Student: The target is an acyl-CoA thioesterase from Alphaproteobacteria, with this sequence: MRRNPVMARIDRQRLAAAPLPVVVEIPTRFDDLDTQGHVNNAAATVILQEGRVLFNRAAGLPAMMGRLRTMVASLTIEYVAEMHHPDPVEIGSGILAIGRTSFTIGQCARQNGTPAIFAQAVMVVADETGPVPIPDDLRAAFERLSIA

The starting design is a 94-residue minibinder: SEELYKKLRDLQELERYLERQLRKTKRQIKELKREIKEAKASGSPGAKSRVIFLKSLLRVFQNFLKKIKRYLRKARRQIREVKREIEEAERRSS

Here is the predicted structure of the unmutated complex.
Amino acid sequence: MRRNPVMARIDRQRLAAAPLPVVVEIPTRFDDLDTQGHVNNAAATVILQEGRVLFNRAAGLPAMMGRLRTMVASLTIEYVAEMHHPDPVEIGSGILAIGRTSFTIGQCARQNGTPAIFAQAVMVVADETGPVPIPDDLRAAFERLSIA
Amino acid sequence: SEELYKKLRDLQELERYLERQLRKTKRQIKELKREIKEAKASGSPGAKSRVIFLKSLLRVFQNFLKKIKRYLRKARRQIREVKREIEEAERRSS
Repeated sequence: MRRNPVMARIDRQRLAAAPLPVVVEIPTRFDDLDTQGHVNNAAATVILQEGRVLFNRAAGLPAMMGRLRTMVASLTIEYVAEMHHPDPVEIGSGILAIGRTSFTIGQCARQNGTPAIFAQAVMVVADETGPVPIPDDLRAAFERLSIA
Repeated sequence: SEELYKKLRDLQELERYLERQLRKTKRQIKELKREIKEAKASGSPGAKSRVIFLKSLLRVFQNFLKKIKRYLRKARRQIREVKREIEEAERRSS
């Protein structure tokens, strides 16, 4: 059973205080703004998801998946500062844990160097029958990108 | 003060973490370079696409290595600064 630390701050320290292996830049959109001119919380989750798609591409997942897919089993998001338009969002991502059928991606969204969002997504690898063990080549790719 | 000693401990933990990431990333770069050579030498279907992917991944880790080195220098500088603050605080209390 994977231990979930009582103090999520340890994961925050890795996500904020140290660099992350995969960093992508995602533009903000005027249509994502709330009535106060900030990127709304729902749009922020879409930006985080786009960051995960680009992370998976950098890890080589599309070529390795075949008929496999990933599903979000859980997503924890901590909003610590507002995000603005038109500045882009920098999403840093890395692997926090690798289980038998699951893996956890940690993310930090920044604008102009300032952390705005921390996220942890537990992903499950599955086929048509449900969760399956992570294939060896995919596991090796995740190990390369681990920040544990 | 206790705040200074806590800050020092946190920075030293960060330094040790960054040193581990540095060693791991150097190893990953070496392994990727070997994989690129092997893929170029193979006659396998898809070797060209694999080489292109591996080279892009190599650049990701080379950039990551640069960042780790920068963060490690900063952490070491901050450790030296906190150690001086502790020494100054201890002289004042004597």

How does it sit on the target?

Tutor: All the structures and binding effects here are computed predictions, not measurements. On the binder's first helix, Leu14 and Tyr17 meet the target around Ala17 and Ala18, while Tyr17, Lys24, Gln28 and Glu35 follow the target's C-terminal stretch. On the second, Phe53 lies against target Ala59 and Gly60, Phe61 meets target Arg144 and Leu145, and Phe64, Lys67 and Tyr71 gather around target Pro19. This design is our first template, the running best against which each trial is compared.

Student: The first trial is F53K+F61W, replacing the rings beside target Gly60 and Leu145. What happens?

Tutor: Predicted affinity falls sharply, and the binder cannot be placed reliably. Lysine may bring charge to a nonpolar patch, or tryptophan may be too bulky, but their effects cannot be separated.

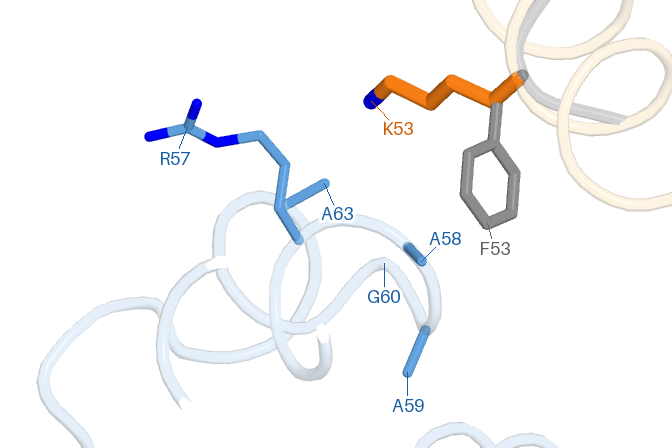
F53K is overlaid on the template's pose near target Ala59 and Gly60, with the old side chain gray, the new one orange and target residues blue. Here and below, any dashes link polar atoms that lie close in one sampled model; the text follows the consensus of the predictions, so the two can differ.

Student: What about K24E+I68N? Binder Lys24 hydrogen-bonds to the backbone of target Glu143 and Ser146, and Ile68 grazes target Pro19.

Tutor: Predicted affinity is about the same, so the template stays. Glu24 has no lasting partner, and Asn68 still grazes the proline. Elsewhere, binder Tyr17 trades target Ile147 for Ala148, and binder Glu31 gains a salt bridge to target Arg144. Gains may offset losses.

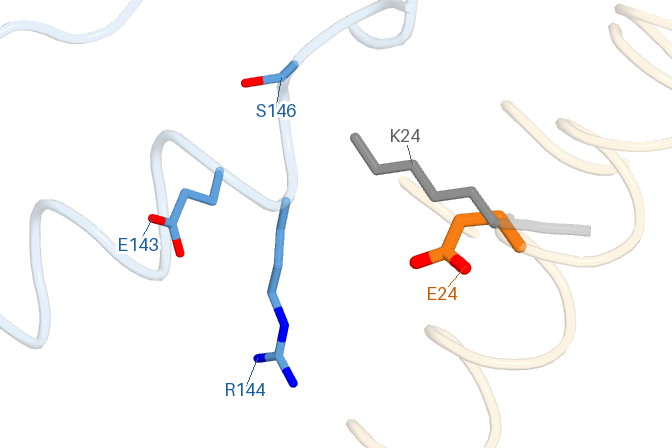
K24E is shown with target Glu143, Arg144 and Ser146.

Student: Binder Phe64 rests on the target loop of Pro19, Leu20 and Pro21. How does F64P fare?

Tutor: Predicted affinity is far lower, with no dependable binding arrangement. Proline removes the aromatic ring and lacks the backbone NH a helix uses, so it probably harms both the contact and the helix.

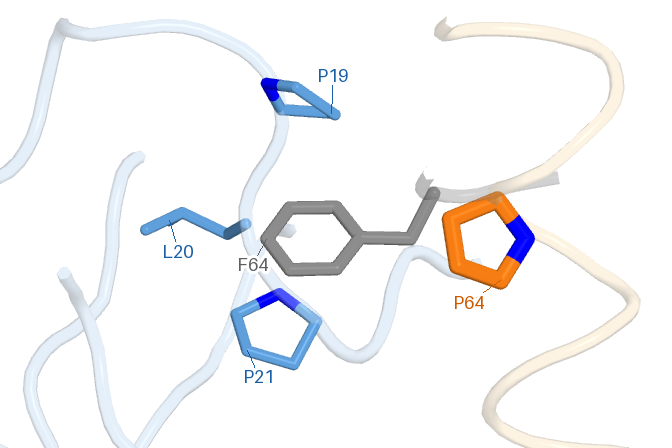
F64P is shown with target Pro19, Leu20 and Pro21.

Student: Next is Y17Q+F61Q. Tyr17 touches target Arg14, Ala18 and Ile147, hydrogen-bonding to the Ile147 backbone, while Phe61 lies against target Arg144 and Leu145.

Tutor: There is little change in predicted affinity, and neither change is kept. Gln17 only brushes target Ala18 and Ala148, but Gln61 hydrogen-bonds to the backbone of target Arg144, whose side chain pairs with binder Glu31. These polar contacts may compensate for the lost rings.

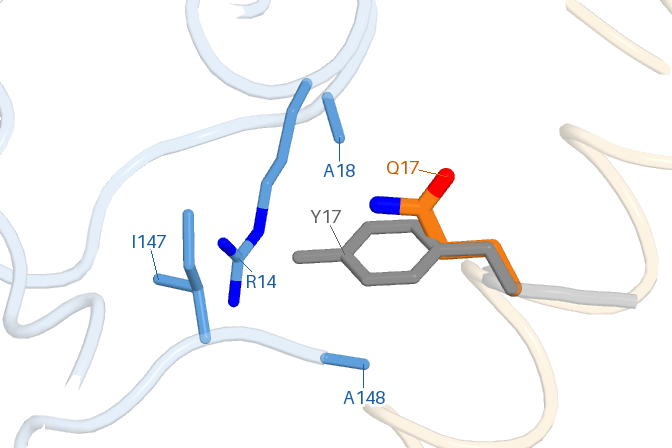
Y17Q appears beside target Arg14, Ala18, Ile147 and Ala148.

Student: And F64I, replacing the ring on the target's Pro19 to Pro21 loop with isoleucine?

Tutor: Predicted affinity falls steeply, and no convincing complex emerges. Being hydrophobic seems insufficient here. A shorter, branched side chain probably cannot cover the loop as a flat ring does.

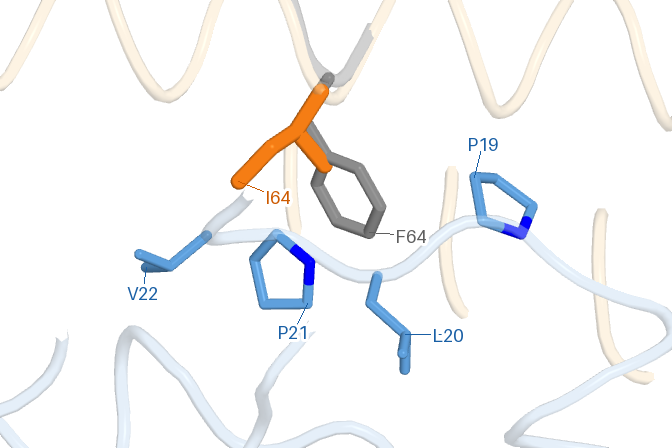
F64I is overlaid on the template's pose beside target Pro19, Leu20, Pro21 and Val22.

Student: Binder Gln28 leans against target Arg144. What does Q28D do?

Tutor: Predicted affinity rises, and this becomes the template. Asp28 still leans on that arginine, binder Glu31 forms a salt bridge with it, and binder Lys24 shifts a hydrogen bond from the target's Ser146 backbone to that of Arg144. The neighbors may settle better around the arginine, though the contacts do not establish the cause. Asp28 makes no salt bridge itself.

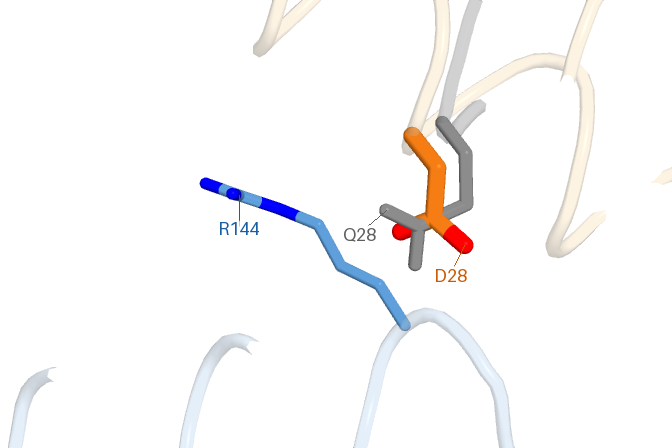
Q28D is shown with target Arg144.

Student: Then D28L+E31N alters both the aspartate against target Arg144 and the glutamate paired with it. What follows?

Tutor: Predicted affinity holds roughly level, so Asp28 and Glu31 stay. Leu28 keeps the contact, Asn31 has no consistent partner, and binder Glu35 also loses its bridge to the arginine. This suggests that neither the charge at position 28 nor those bridges are essential, perhaps because leucine suits arginine's hydrocarbon stem.

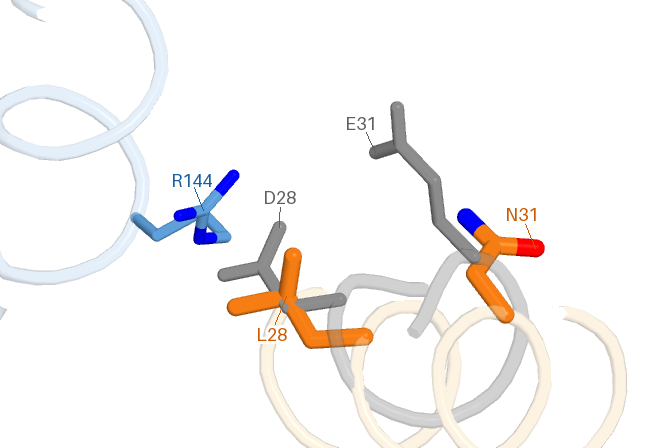
D28L+E31N is shown with target Arg144.

Student: How about R20V+K24Y? Binder Arg20 skims target Ala148, and Lys24 hydrogen-bonds to the backbone of target Glu143 and Arg144.

Tutor: That pair makes predicted affinity much lower and leaves the binder's placement uncertain. Lys24 is replaced without cost in K24E+I68N, so its lost bonds are an incomplete explanation. Tyrosine's bulk or valine's weak helix preference could contribute.

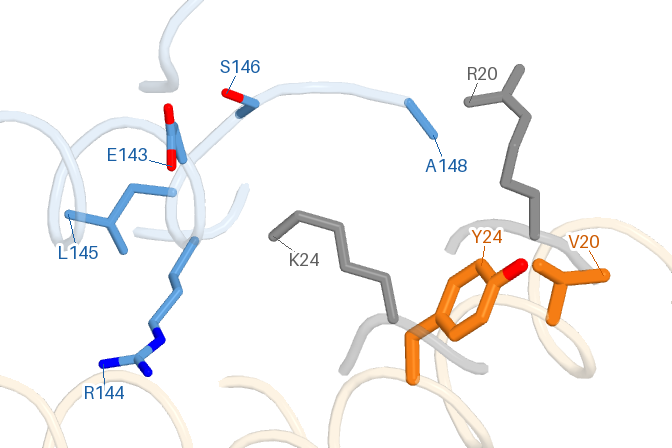
R20V+K24Y appears with target Glu143, Arg144, Ser146 and Ala148.

Student: E31D shortens the acid that forms a salt bridge with target Arg144. Does it matter?

Tutor: Predicted affinity hardly moves, and the template stands. Asp31 makes no sustained contact, presumably for lack of reach, which again suggests that this bridge adds little.

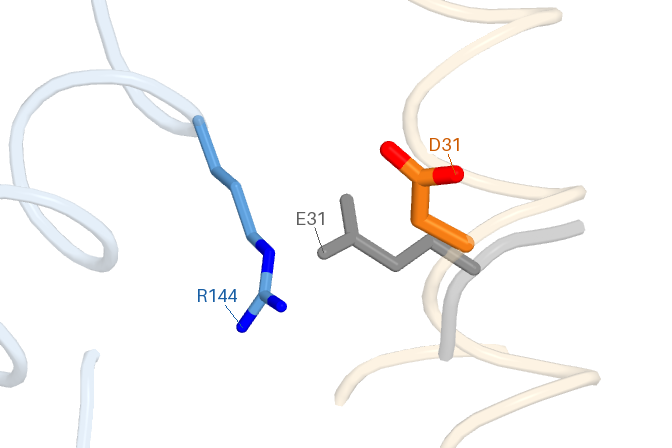
E31D is shown with target Arg144.

Student: In L14Y+R20M, the old leucine touches target Ala17 and the old arginine just reaches target Ala148. What is the result?

Tutor: Predicted affinity falls, so both are dropped. Tyr14 keeps the contact and adds a hydrogen bond to the target's Ala17 backbone, while Met20 stays peripheral. However, binder Tyr71 loses target Ala17 and Ala18. The larger residue may displace this neighbor, though R20M could share the cost.

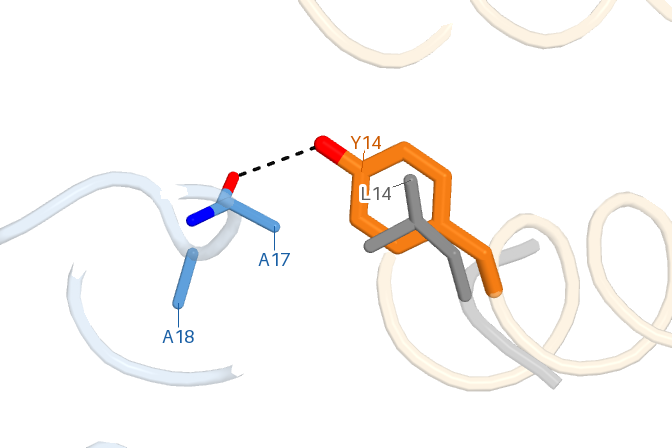
L14Y is shown with target Ala17 and Ala18.

Student: What of D28N+F64W? Asp28 sits against target Arg144, and Phe64 against target Pro19, Leu20 and Pro21.

Tutor: Predicted affinity is higher, and both changes enter the template. Asn28 stays against the arginine. Trp64 keeps the loop contacts, hydrogen-bonds to the target's Pro19 backbone and reaches target Leu145 and Ile147. Binder Leu18 also meets target Pro19, and binder Gln21 bonds to the target's Ser146 backbone. Tryptophan's broad ring and NH donor plausibly let it span the loop and the C-terminal stretch, although no trial isolates it from D28N.

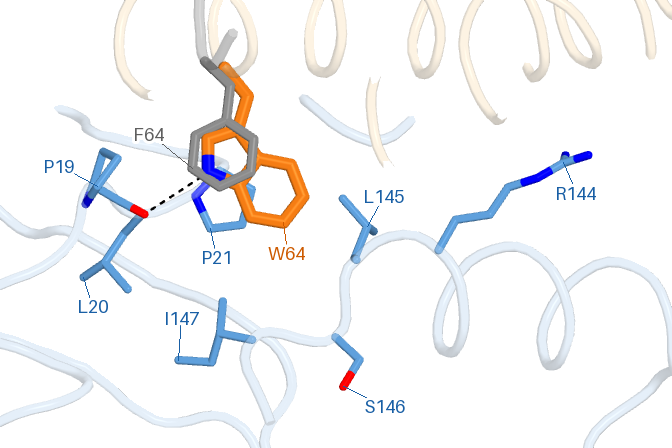
F64W appears among target Pro19, Leu20, Pro21, Leu145 and Ile147.

Student: Now take E35W+K67Y. Glu35 forms a salt bridge with target Arg144, while Lys67 touches target Pro19 and hydrogen-bonds to the Leu20 backbone beside it.

Tutor: Predicted affinity falls a long way, with no trustworthy pose to inspect. Rigid rings may fit poorly where flexible, charged side chains reach polar partners. Either change could be responsible.

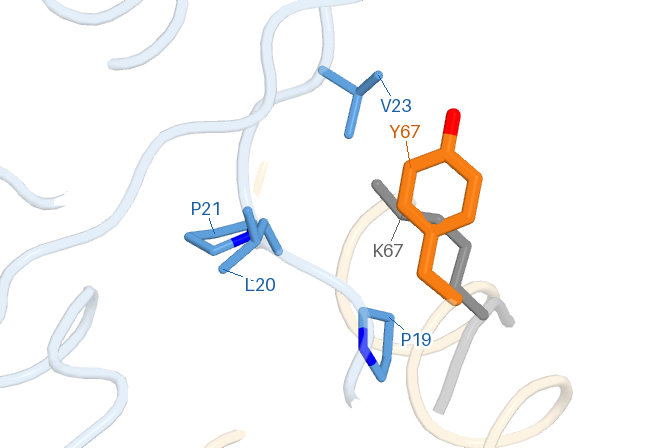
K67Y is overlaid on the template's pose near target Pro19, Leu20, Pro21 and Val23.

Student: What does Y17D do alone? Tyr17 still contacts target Arg14, Ala18 and Ile147, with its backbone hydrogen bond.

Tutor: It gives lower predicted affinity. Asp17 holds no stable contact, binder Leu14 loses target Ala18, and binder Gln21 loses its bond to target Ser146. Since glutamine is tolerated in Y17Q+F61Q, losing the ring may not be the whole story. Aspartate is shorter and less suited to a helix, and its charge may be unwelcome near the target's C-terminus.

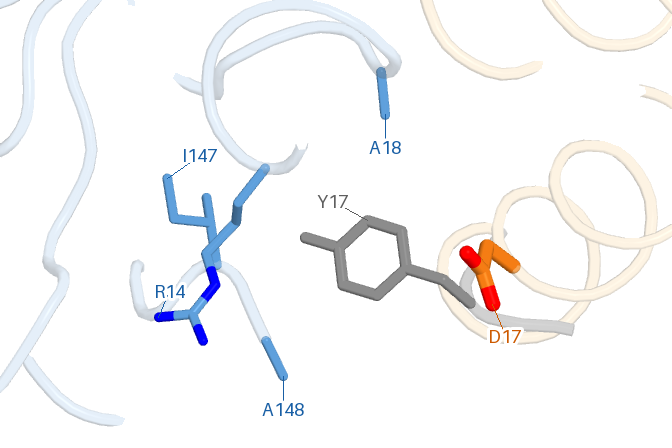
Y17D is shown with target Arg14, Ala18, Ile147 and Ala148.

Student: And L14F+L57A? Leu14 lies on target Ala17 and Ala18, and binder Leu57 on target Ala59, Ala141 and Leu145.

Tutor: Here predicted affinity falls. Phe14 retains the leucine's partners, but Ala57 only brushes target Ala58, and binder Glu31 and Leu32 lose target Arg144. A gap in the nonpolar packing at position 57 is a likely cause, though L14F may contribute.

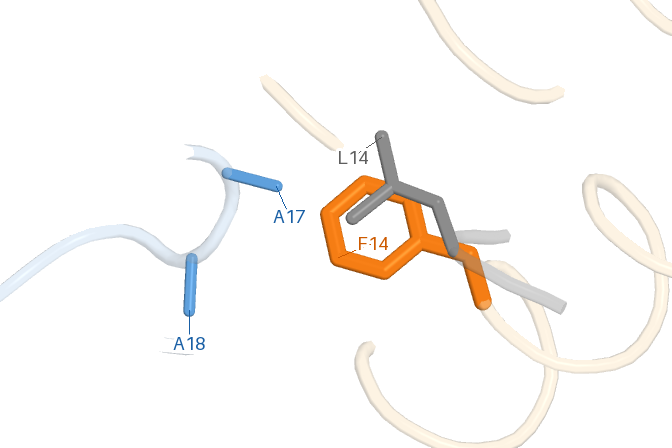
L14F is shown with target Ala17 and Ala18.

Student: Y17E+V60E replaces the tyrosine by target Arg14, Ala18 and Ile147, and a valine nestled against target Pro21, Val22 and Ala58. How does it compare?

Tutor: Predicted affinity is far lower, and the binder has no well-defined placement. Burying Glu60 among nonpolar residues would probably be costly, and Glu17 may share aspartate's difficulty.

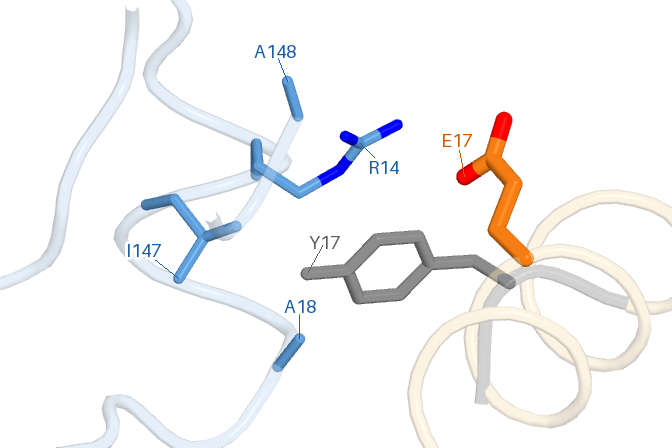
Y17E is overlaid on the template's pose near target Arg14, Ala18, Ile147 and Ala148.

Student: What happens with F61Y+K67W? Phe61 touches target Arg144 and Leu145, and Lys67 engages target Pro19 and the Leu20 backbone.

Tutor: A large fall in predicted affinity follows. Tyr61 stays against target Arg144 and bonds to its backbone but loses Leu145. Trp67 keeps target Pro19 but loses the Leu20 hydrogen bond. Glutamine at 61 makes a similar trade in a neutral trial, and both trials with a ring at 67 fare badly, so position 67 is the stronger suspect, without proof.

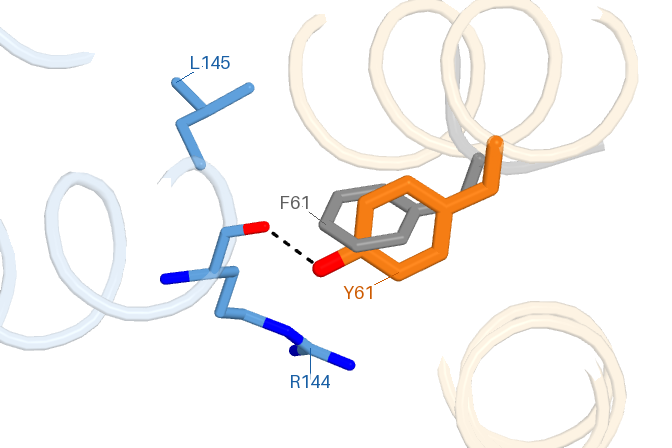
F61Y is shown with target Arg144 and Leu145.

Student: In L18I+Y71R, binder Leu18 starts against target Pro19, and Tyr71 covers target Ala17, Ala18 and Pro19. What is predicted?

Tutor: Predicted affinity is much lower. Ile18 merely grazes target Ala18. Arg71 keeps target Pro19 and bonds to the Ala17 backbone, but no longer covers the alanines, and binder Lys67 loses its bond to target Leu20. The new hydrogen bond apparently cannot repay the looser fit around this loop.

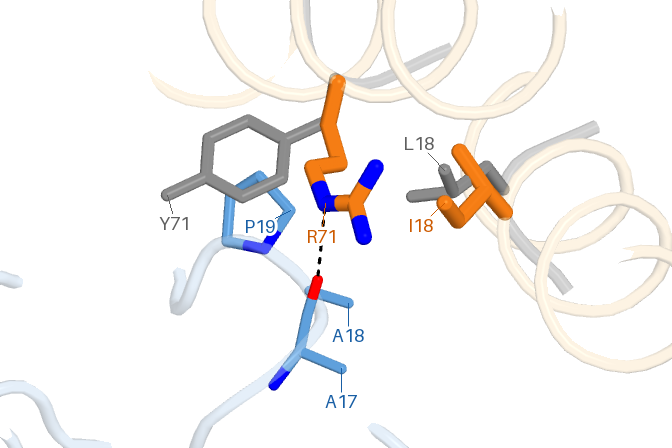
L18I+Y71R appears with target Ala17, Ala18 and Pro19.

Student: Which design ranks highest overall?

Tutor: The template from D28N+F64W. It differs from the start by Q28N+F64W, and its predicted affinity is far higher, with a confidently modelled interface. Its sequence is: SEELYKKLRDLQELERYLERQLRKTKRNIKELKREIKEAKASGSPGAKSRVIFLKSLLRVFQNWLKKIKRYLRKARRQIREVKREIEEAERRSS

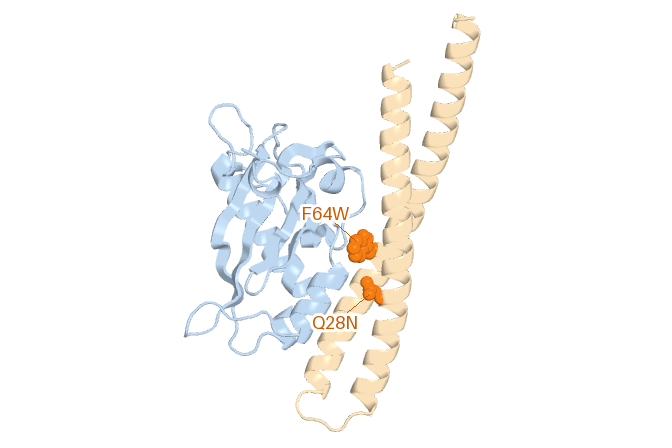
The final complex has the target in pale blue and the binder in pale orange, with the Q28N+F64W side chains as orange spheres.

Student: So what does this target want from a binder?

Tutor: The predictions favor a broad aromatic at binder position 64, with tryptophan in the best design, covering target Pro19 to Pro21 and reaching Leu145 and Ile147. Around that loop they favor the binder's Leu14, Leu18, Tyr71 and flexible, hydrogen-bonding Lys67, with nonpolar Phe53, Leu57 and Val60 continuing the surface. Most of these preferences rest on paired changes, so they are tentative.

Binder Tyr17 and Phe61 fit well, though glutamines are tolerated together on the starting design. Near target Arg144, binder position 28 accepts several side chains, and the salt bridges appear dispensable. The predictions argue against proline or isoleucine at 64 and aspartate at 17. Less certainly, they disfavor charge at 53, 60 or 71, rings at 14, 24, 35 or 67, and giving up close packing on the target's Pro19 loop for an extra hydrogen bond.